# Shaping a minibinder against a Pristionchus lipocalin-family protein

The starting design is a 65-residue minibinder that rests two helices against its target, a Pristionchus protein with a lipocalin/cytosolic fatty-acid-binding domain.

Target: MNKKMSRTNSIETELLGEWNLLSSENFDKFLEKLGVETVHRQISILQSTTLTIALENKVWTIFTEGAFAIHKTIFEIGKEVEERTSDGRLVTSRWTIEKDRKLRWHEKNQTTGVEMYCELYVKNDQLIHKMKCSGVKAKRIYAKSRICALRRLSSVF

Starting binder: NNEEDEYEKQQITAKYDQAYKFLQKFQKEYEESKGDEKRRKELEILIKYAKRKLKYLEERYAELN

A model of the two together, with the target as the first chain:
């Protein structure tokens, strides 16, 4: 039954699909503030990035694909999870939806206590990813993929 | 549908070629960095990521055949 997915401007309708990176601002400084080591920052900065966002039975998946690296994050809204990031940090994360418009998450490093906050939302057909850690702000913007979206969504679901 | 599958195969092939070029670059740098232990350890990480993506793409391609 797919009636629940027919709401106009629901976050689930707007976020799902494949997104290609258009621009990145201050991302290296943000990762440095998080304590991400040099080689892993290079992996993140030197690549064009595709995000595939999927939702099935309340389980969200964000698949990140770069030129030579991949990563998958799996979560449910409102549930705290422990995960190891692609660069090896052990974190506790919690994901929420703000006023049915933004997907937000908070992440805390279990070793250092460093915290960061992120949000994802769609504006003017672009996916906006805003990031903040200890006063350092970063932003990435993505465009919707029109050619691969149906196939990637099918394979994720 | 065969058109969507064929398009996806072309995309996977292009991504594979790109990741393979990165792998070759990292492997060459690894051989050329004898005596730089810090850089060799970084390259081992880069090589591991590239190999993981190549394996992922091979599996996706096989699913379409």

From the binder's first helix, Q18, F22 and F26 meet a target loop at A67 and F68. From its second, E42, I45, L46 and Y49 cover a target helix bearing V39, H40 and I43. Binder K15 and K53 both form salt bridges with target E65, on a neighbouring strand.

Every structure and binding effect here is computed, not measured. Each step mutates the working design, the best so far, and is compared with it.

## Around the target's F68 loop

Step 1. Is binding increased, decreased or unchanged by Y7H/A50L/K53L?

Result: Decreased, by prediction, with no reliable placement of the binder. Binder Y7 lay against target I147, and A50 shared a backbone hydrogen bond with target F68. Leucine at 53 cannot reproduce lysine's salt bridge to target E65, though any of the mutations could be responsible.

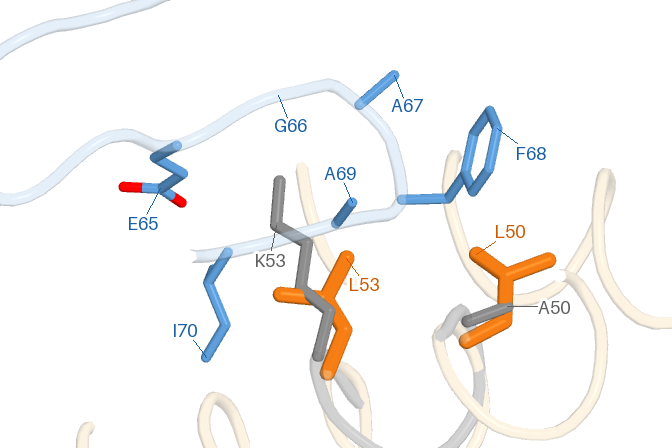
K53L and A50L overlaid on the earlier pose near target E65 and F68, with old side chains gray, new ones orange and target residues blue. Throughout, dashed lines are the polar contacts of just the one model drawn; the discussion ignores those that don't recur across predictions.

Step 2. Which direction does affinity move with Q11W?

Result: Downward, in the model. Binder Q11, on the first helix, had no stable target contact, yet tryptophan leaves the docking uncertain. The large ring may be hard to accommodate, but the contacts offer no explanation.

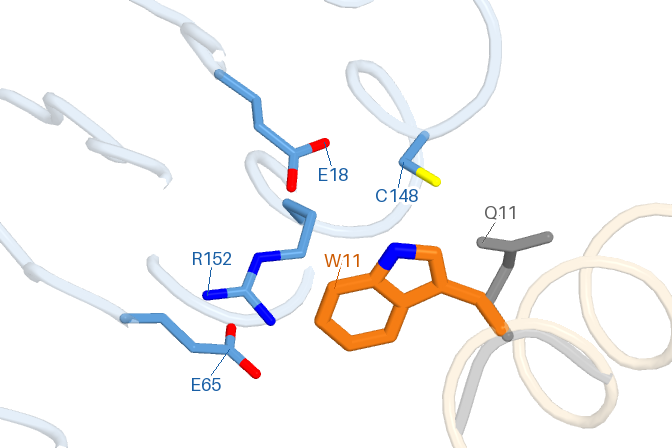
Q11W overlaid on the earlier pose, with target E18, E65 and R152.

Step 3. Does A19L/I45M/R60K favour binding or disfavour it?

Result: It is predicted to disfavour it, and no clear binding mode emerges. Binder I45 rested on target V39, while A19 only grazed the loop and R60 grazed target E65. Leucine might crowd the loop, or flexible methionine might fit the helix less well.

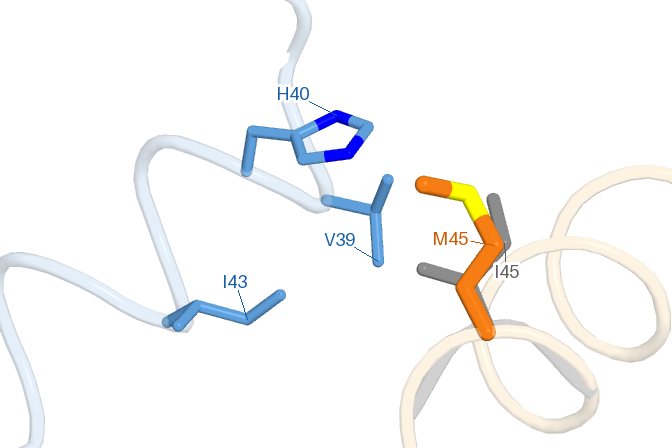
I45M overlaid on the earlier pose, with target V39, H40 and I43.

Step 4. Would Q11W/K15H/A50W likely compromise the binder's hold?

Result: Yes, a weaker hold is expected, and the pose is unresolved. Q11W already fares poorly alone. In addition, mostly neutral histidine replaces the lysine that paired with target E65, and a bulky ring arrives where the binder's backbone met target F68.

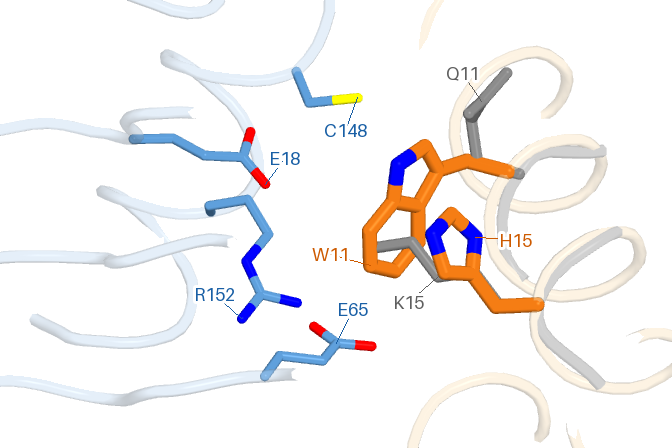
K15H and Q11W overlaid on the earlier pose, with target E18, E65 and R152.

Step 5. Would F22Y help or hurt the interaction?

Result: Help, according to the prediction. Tyrosine keeps phenylalanine's contacts with target A67 and F68. Elsewhere, binder Y49 gains a hydrogen bond to target H40, and binder R52 settles against target I70. The added hydroxyl may therefore act indirectly, by adjusting the fit. F22Y enters the working design.

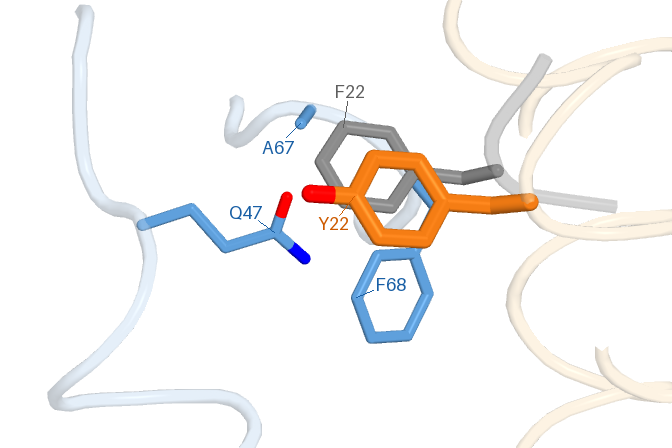
F22Y beside target Q47, A67 and F68.

Step 6. Does the Q18E variant gain or lose affinity?

Result: It loses predicted affinity. Glutamate touches target A67 as glutamine did, but the binder shifts. In this setting the new charge finds no partner, which may make it costly to hold at the interface.

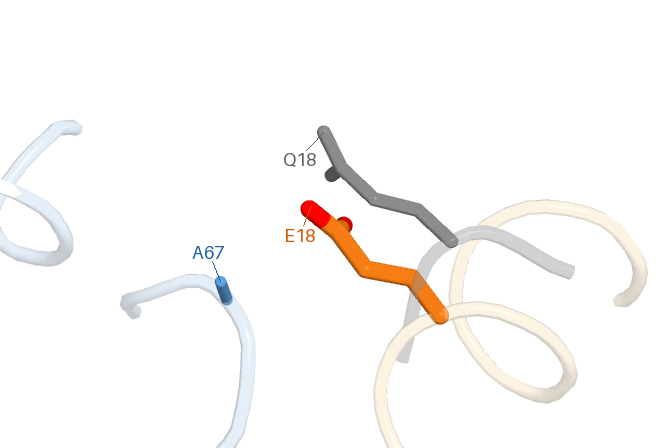
Q18E beside target A67.

## The second helix and the target surface beneath it

Step 7. Is binding increased, decreased or unchanged by Y56M/L57H/R60E?

Result: Greatly decreased, by prediction, and the binder cannot be placed with confidence. Binder Y56 covered target F63, I70 and V156, a hydrophobic patch that plausibly suits a broad ring better than methionine. Binder L57 only skimmed target E65 and R60 had no stable partner, but their mutations may contribute too.

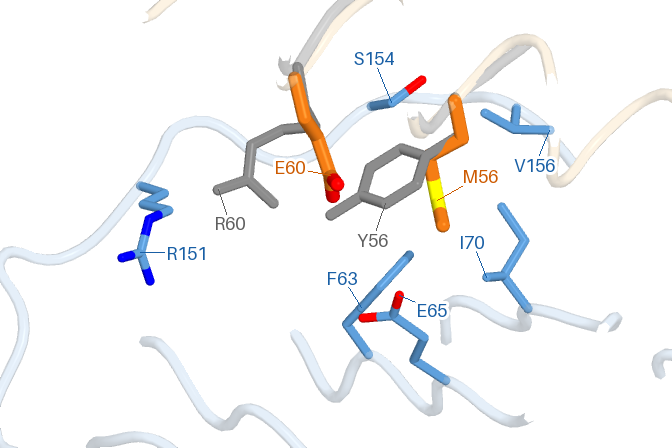
Y56M and R60E overlaid on the earlier pose, with target F63, E65, I70 and V156.

Step 8. Which direction does affinity move with L46Y/A50G/E63D?

Result: Sharply downward in the model, with no dependable pose. Binder L46 nestled among target V39, I43 and F68, where tyrosine may be too large. Glycine could loosen the helix where it bonds to the target's F68 backbone. Binder E63 only brushed target R152.

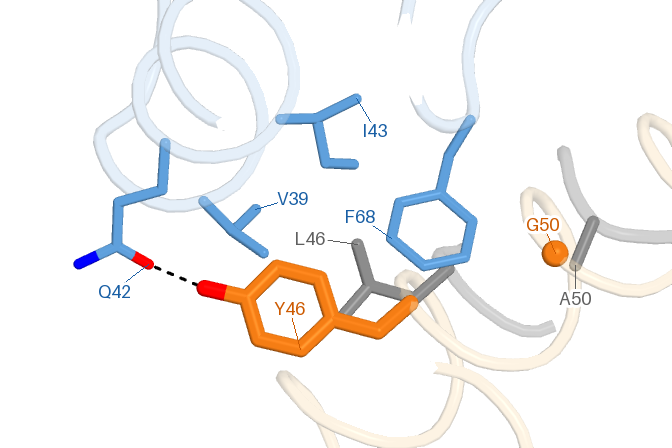
L46Y and A50G with target V39, Q42, I43 and F68.

Step 9. Does A50F/E59D/R60L favour binding or disfavour it?

Result: The prediction disfavours it. The binder moves: F50 meets target L46 in place of the backbone bond to target F68, L60 touches target R152, and position 59 still has no stable contact. Binder Y22 and F26 also reach target L46, but Y22 leaves target F68 and binder K15 loses its salt bridge. The new contacts apparently fail to make up for the old.

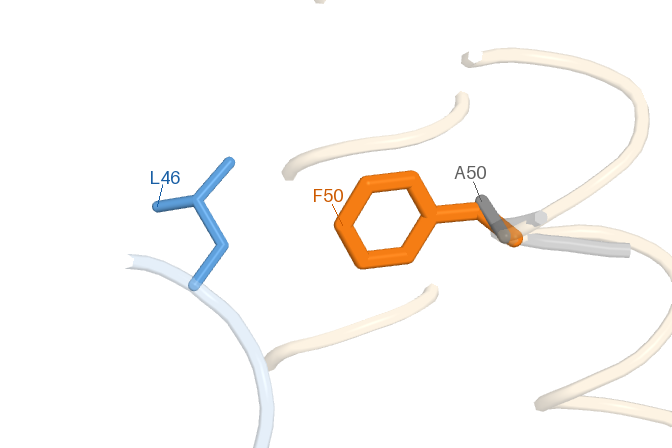
A50F beside target L46, with the old binder overlaid on the new pose.

Step 10. Would Y7A/K53R/R60I likely compromise the binder's hold?

Result: Yes, severely, by prediction, leaving the docking undefined. Binder Y7 and R60 had no lasting contacts in the working design, so suspicion falls on K53R. Arginine keeps the charge, but its broad tip may not fit where lysine bonded to the backbone of target G66 and A67.

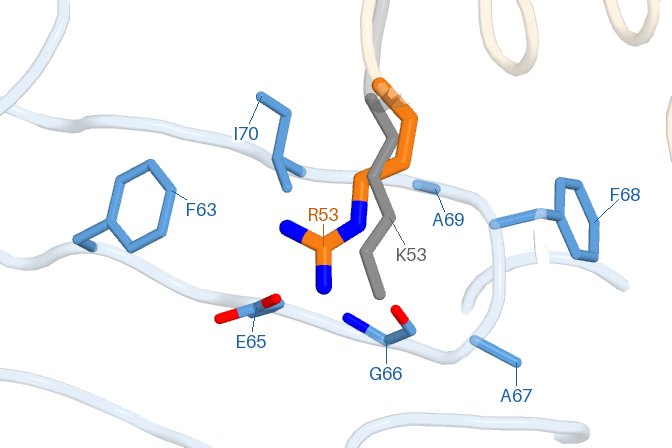
K53R overlaid on the earlier pose, with target E65, G66, A67 and F68.

Step 11. Would Q11H/Y49H/L57M help or hurt the interaction?

Result: Help, in the model. Binder H49 still contacts target I43 and A69 but gives up tyrosine's hydrogen bonds to target H40 and the S86 backbone. Position 11 remains without a stable partner, and M57 grazes target E65 as leucine did. These contacts do not explain the gain. All three mutations are carried forward.

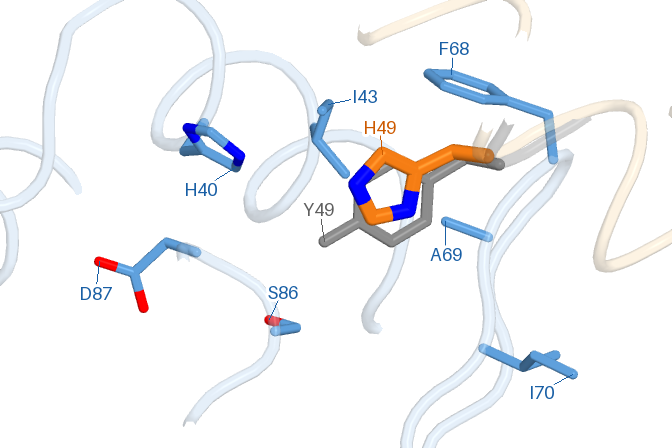
Y49H with target H40, I43, A69 and S86.

Step 12. Does the A50Q variant gain or lose affinity?

Result: It loses a great deal of predicted affinity, and no convincing pose remains. As a lone mutation, this points directly at binder position 50. Alanine probably lets the helix approach target F68 closely enough for backbone bonding, which a longer side chain would obstruct.

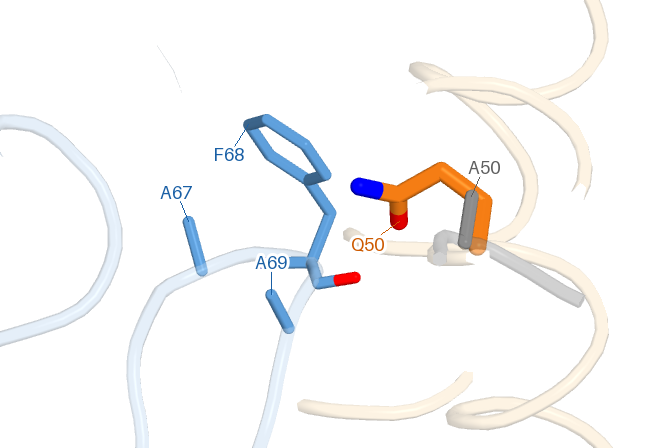
A50Q overlaid on the earlier pose, with target A67, F68 and A69.

## Target E65 and the edges of the interface

Step 13. Is binding increased, decreased or unchanged by R60K?

Result: Essentially unchanged, by prediction. Binder R60 lay against target R152, and lysine drops that contact. An encounter between two positive side chains probably contributed little. The working design keeps arginine.

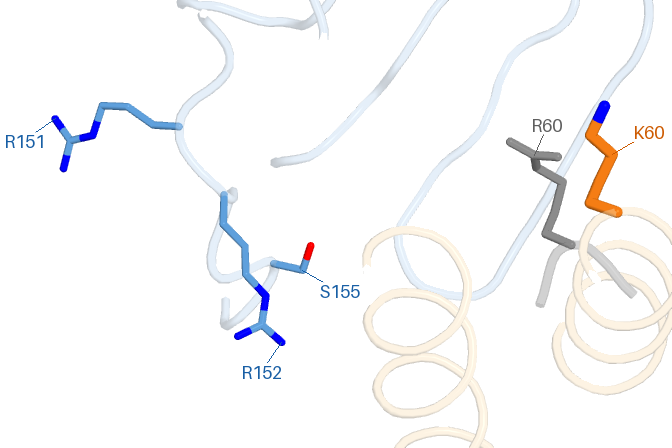
R60K with target R151, R152 and S155.

Step 14. Which direction does affinity move with D5Q/K53I/L64E?

Result: Steeply downward in the model, with the binder's position uncertain. Binder D5 and L64 had no stable target contacts. Isoleucine at 53 removes lysine's polar bonds and sets a branched, nonpolar group beside the target's loop backbone, making it the likeliest cause, though it is not tested alone.

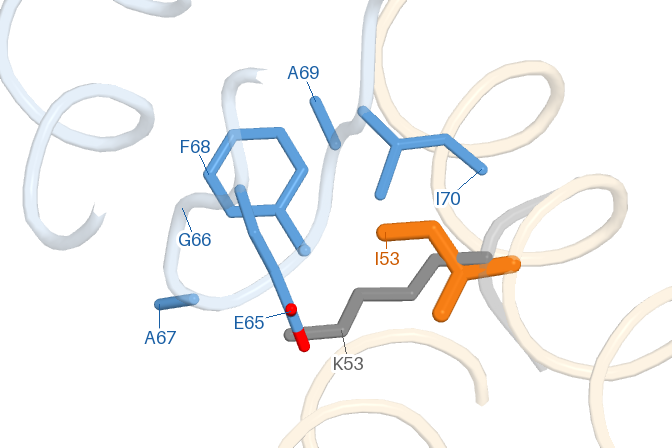
K53I overlaid on the earlier pose, with target E65, G66, A67 and F68.

Step 15. Does D5E/K15R/Q18Y favour binding or disfavour it?

Result: It is predicted to disfavour it strongly. Binder R15 retains the salt bridge to target E65, adds one to target E18 and hydrogen-bonds to target T50. Binder Y18 still touches target A67, and position 5 stays unengaged. The contacts do not account for the loss, a reminder that extra bonds need not mean a better design.

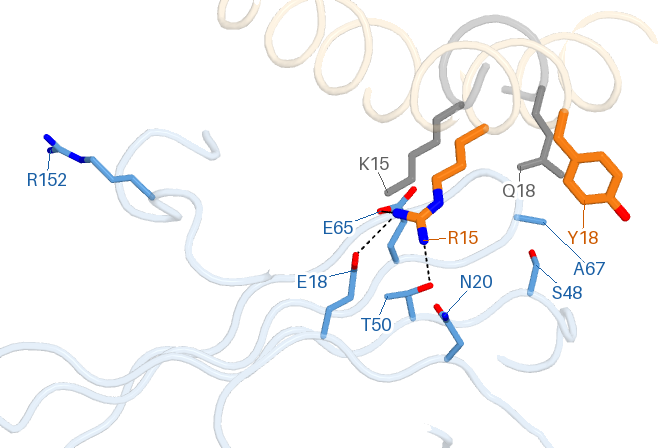
K15R and Q18Y with target E18, T50, E65 and A67.

Step 16. Would R52K likely compromise the binder's hold?

Result: Unlikely; the predicted hold stays about the same. Lysine leans on target I70, which arginine was only skimming. Both are long and positively charged, and either seems to serve at this edge. The working design keeps R52.

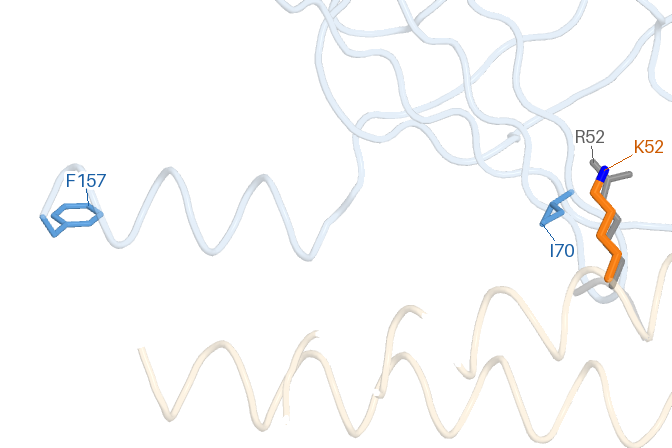
R52K with target I70 and F157.

## Both helices across the site

Step 17. Would D5L/Q18E/K53G help or hurt the interaction?

Result: Help, and greatly, according to the prediction. Glycine gives up lysine's bonds to target E65 and the loop, and the binder reseats. Binder E18 now hydrogen-bonds to both the side chain and backbone of target S48, while L5 has no stable contact. Binder E3 gains a salt bridge to target R146, binder Y7 bonds to target E18, and binder K15 leaves target E65.

Q18E was unfavourable alone, so its setting matters. Removing the side chain at 53 may permit a pose in which glutamate finds a partner, although no variant separates these effects. All three mutations join the working design.

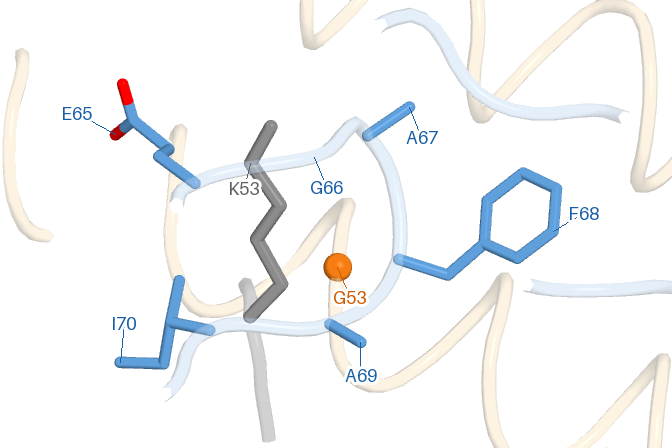
K53G with target E65, G66, A67 and F68.

Step 18. Does the E4L/E18F/A19Q variant gain or lose affinity?

Result: It suffers a large predicted loss and cannot be docked reliably. Phenylalanine cannot make binder E18's hydrogen bonds to target S48, and glutamine may crowd the spot where binder A19 met target A67 and F68. Binder E4 only brushed target I147 and C148.

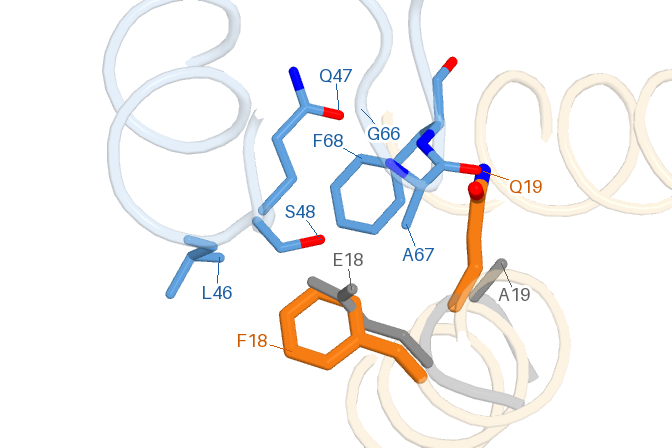
E18F and A19Q overlaid on the earlier pose, with target S48, A67 and F68.

Step 19. Is binding increased, decreased or unchanged by F26V/R39Y/L46I?

Result: Greatly decreased, by prediction, with no settled pose. Binder F26 covered target L46 and F68, R39 hydrogen-bonded to target Q42, and binder L46 fitted against target V39, Q42 and I43. Valine shortens the reach, tyrosine changes the bonding group and isoleucine moves the branch point, so each could disturb the fit.

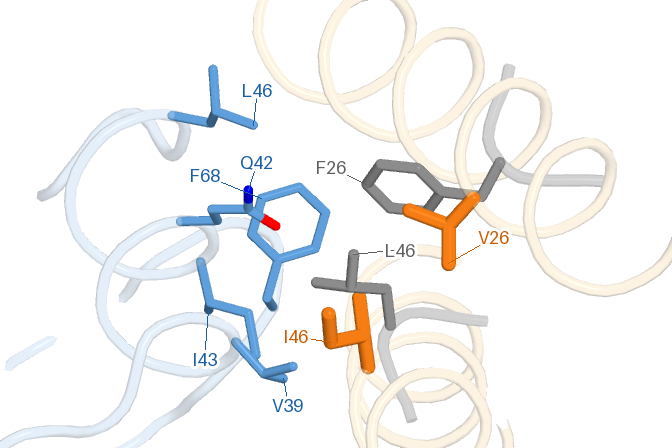
L46I and F26V with target V39, I43, L46 and F68.

## What the target wants from a binder

The best design comes from step 17 and carries D5L/Q11H/Q18E/F22Y/Y49H/K53G/L57M. It is predicted to bind far better than the start, with a confidently modelled interface.

Final binder: NNEELEYEKQHITAKYDEAYKYLQKFQKEYEESKGDEKRRKELEILIKHAKRGLKYMEERYAELN

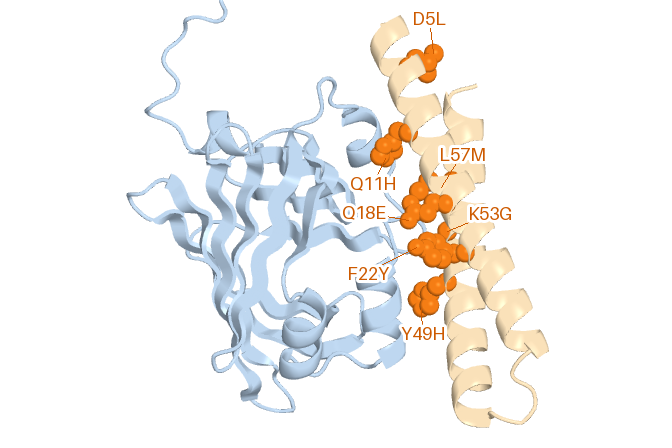
The final complex, with the target pale blue, the binder pale orange and side chains that differ from the start as orange spheres.

The predictions favour a closely fitted hydrophobic centre. Aromatic binder residues Y22 and F26 cover target L46 and F68, binder I45, L46 and H49 lie along the target helix at V39 and I43, and binder Y56 covers target I70. Near the target loop, they favour small side chains: alanine at binder 19 and 50, and glycine at 53 in the company of E18.

Around that centre, they favour polar groups with partners in reach. Binder E18 and K15 bond to target S48, binder H11 and R60 engage target E65, and binder E3, Y7 and R39 reach target R146, E18 and Q42, respectively. Many of these pairings appear only in the final pose, so their individual worth is uncertain.

The clearest things to avoid, on these predictions, are tryptophan at binder 11, a longer side chain such as glutamine at 50, and glutamate at 18 without a partner. Variants that replace the binder's F26, L46 or Y56, or put leucine, isoleucine or arginine at 53, also fare poorly, though always alongside other mutations.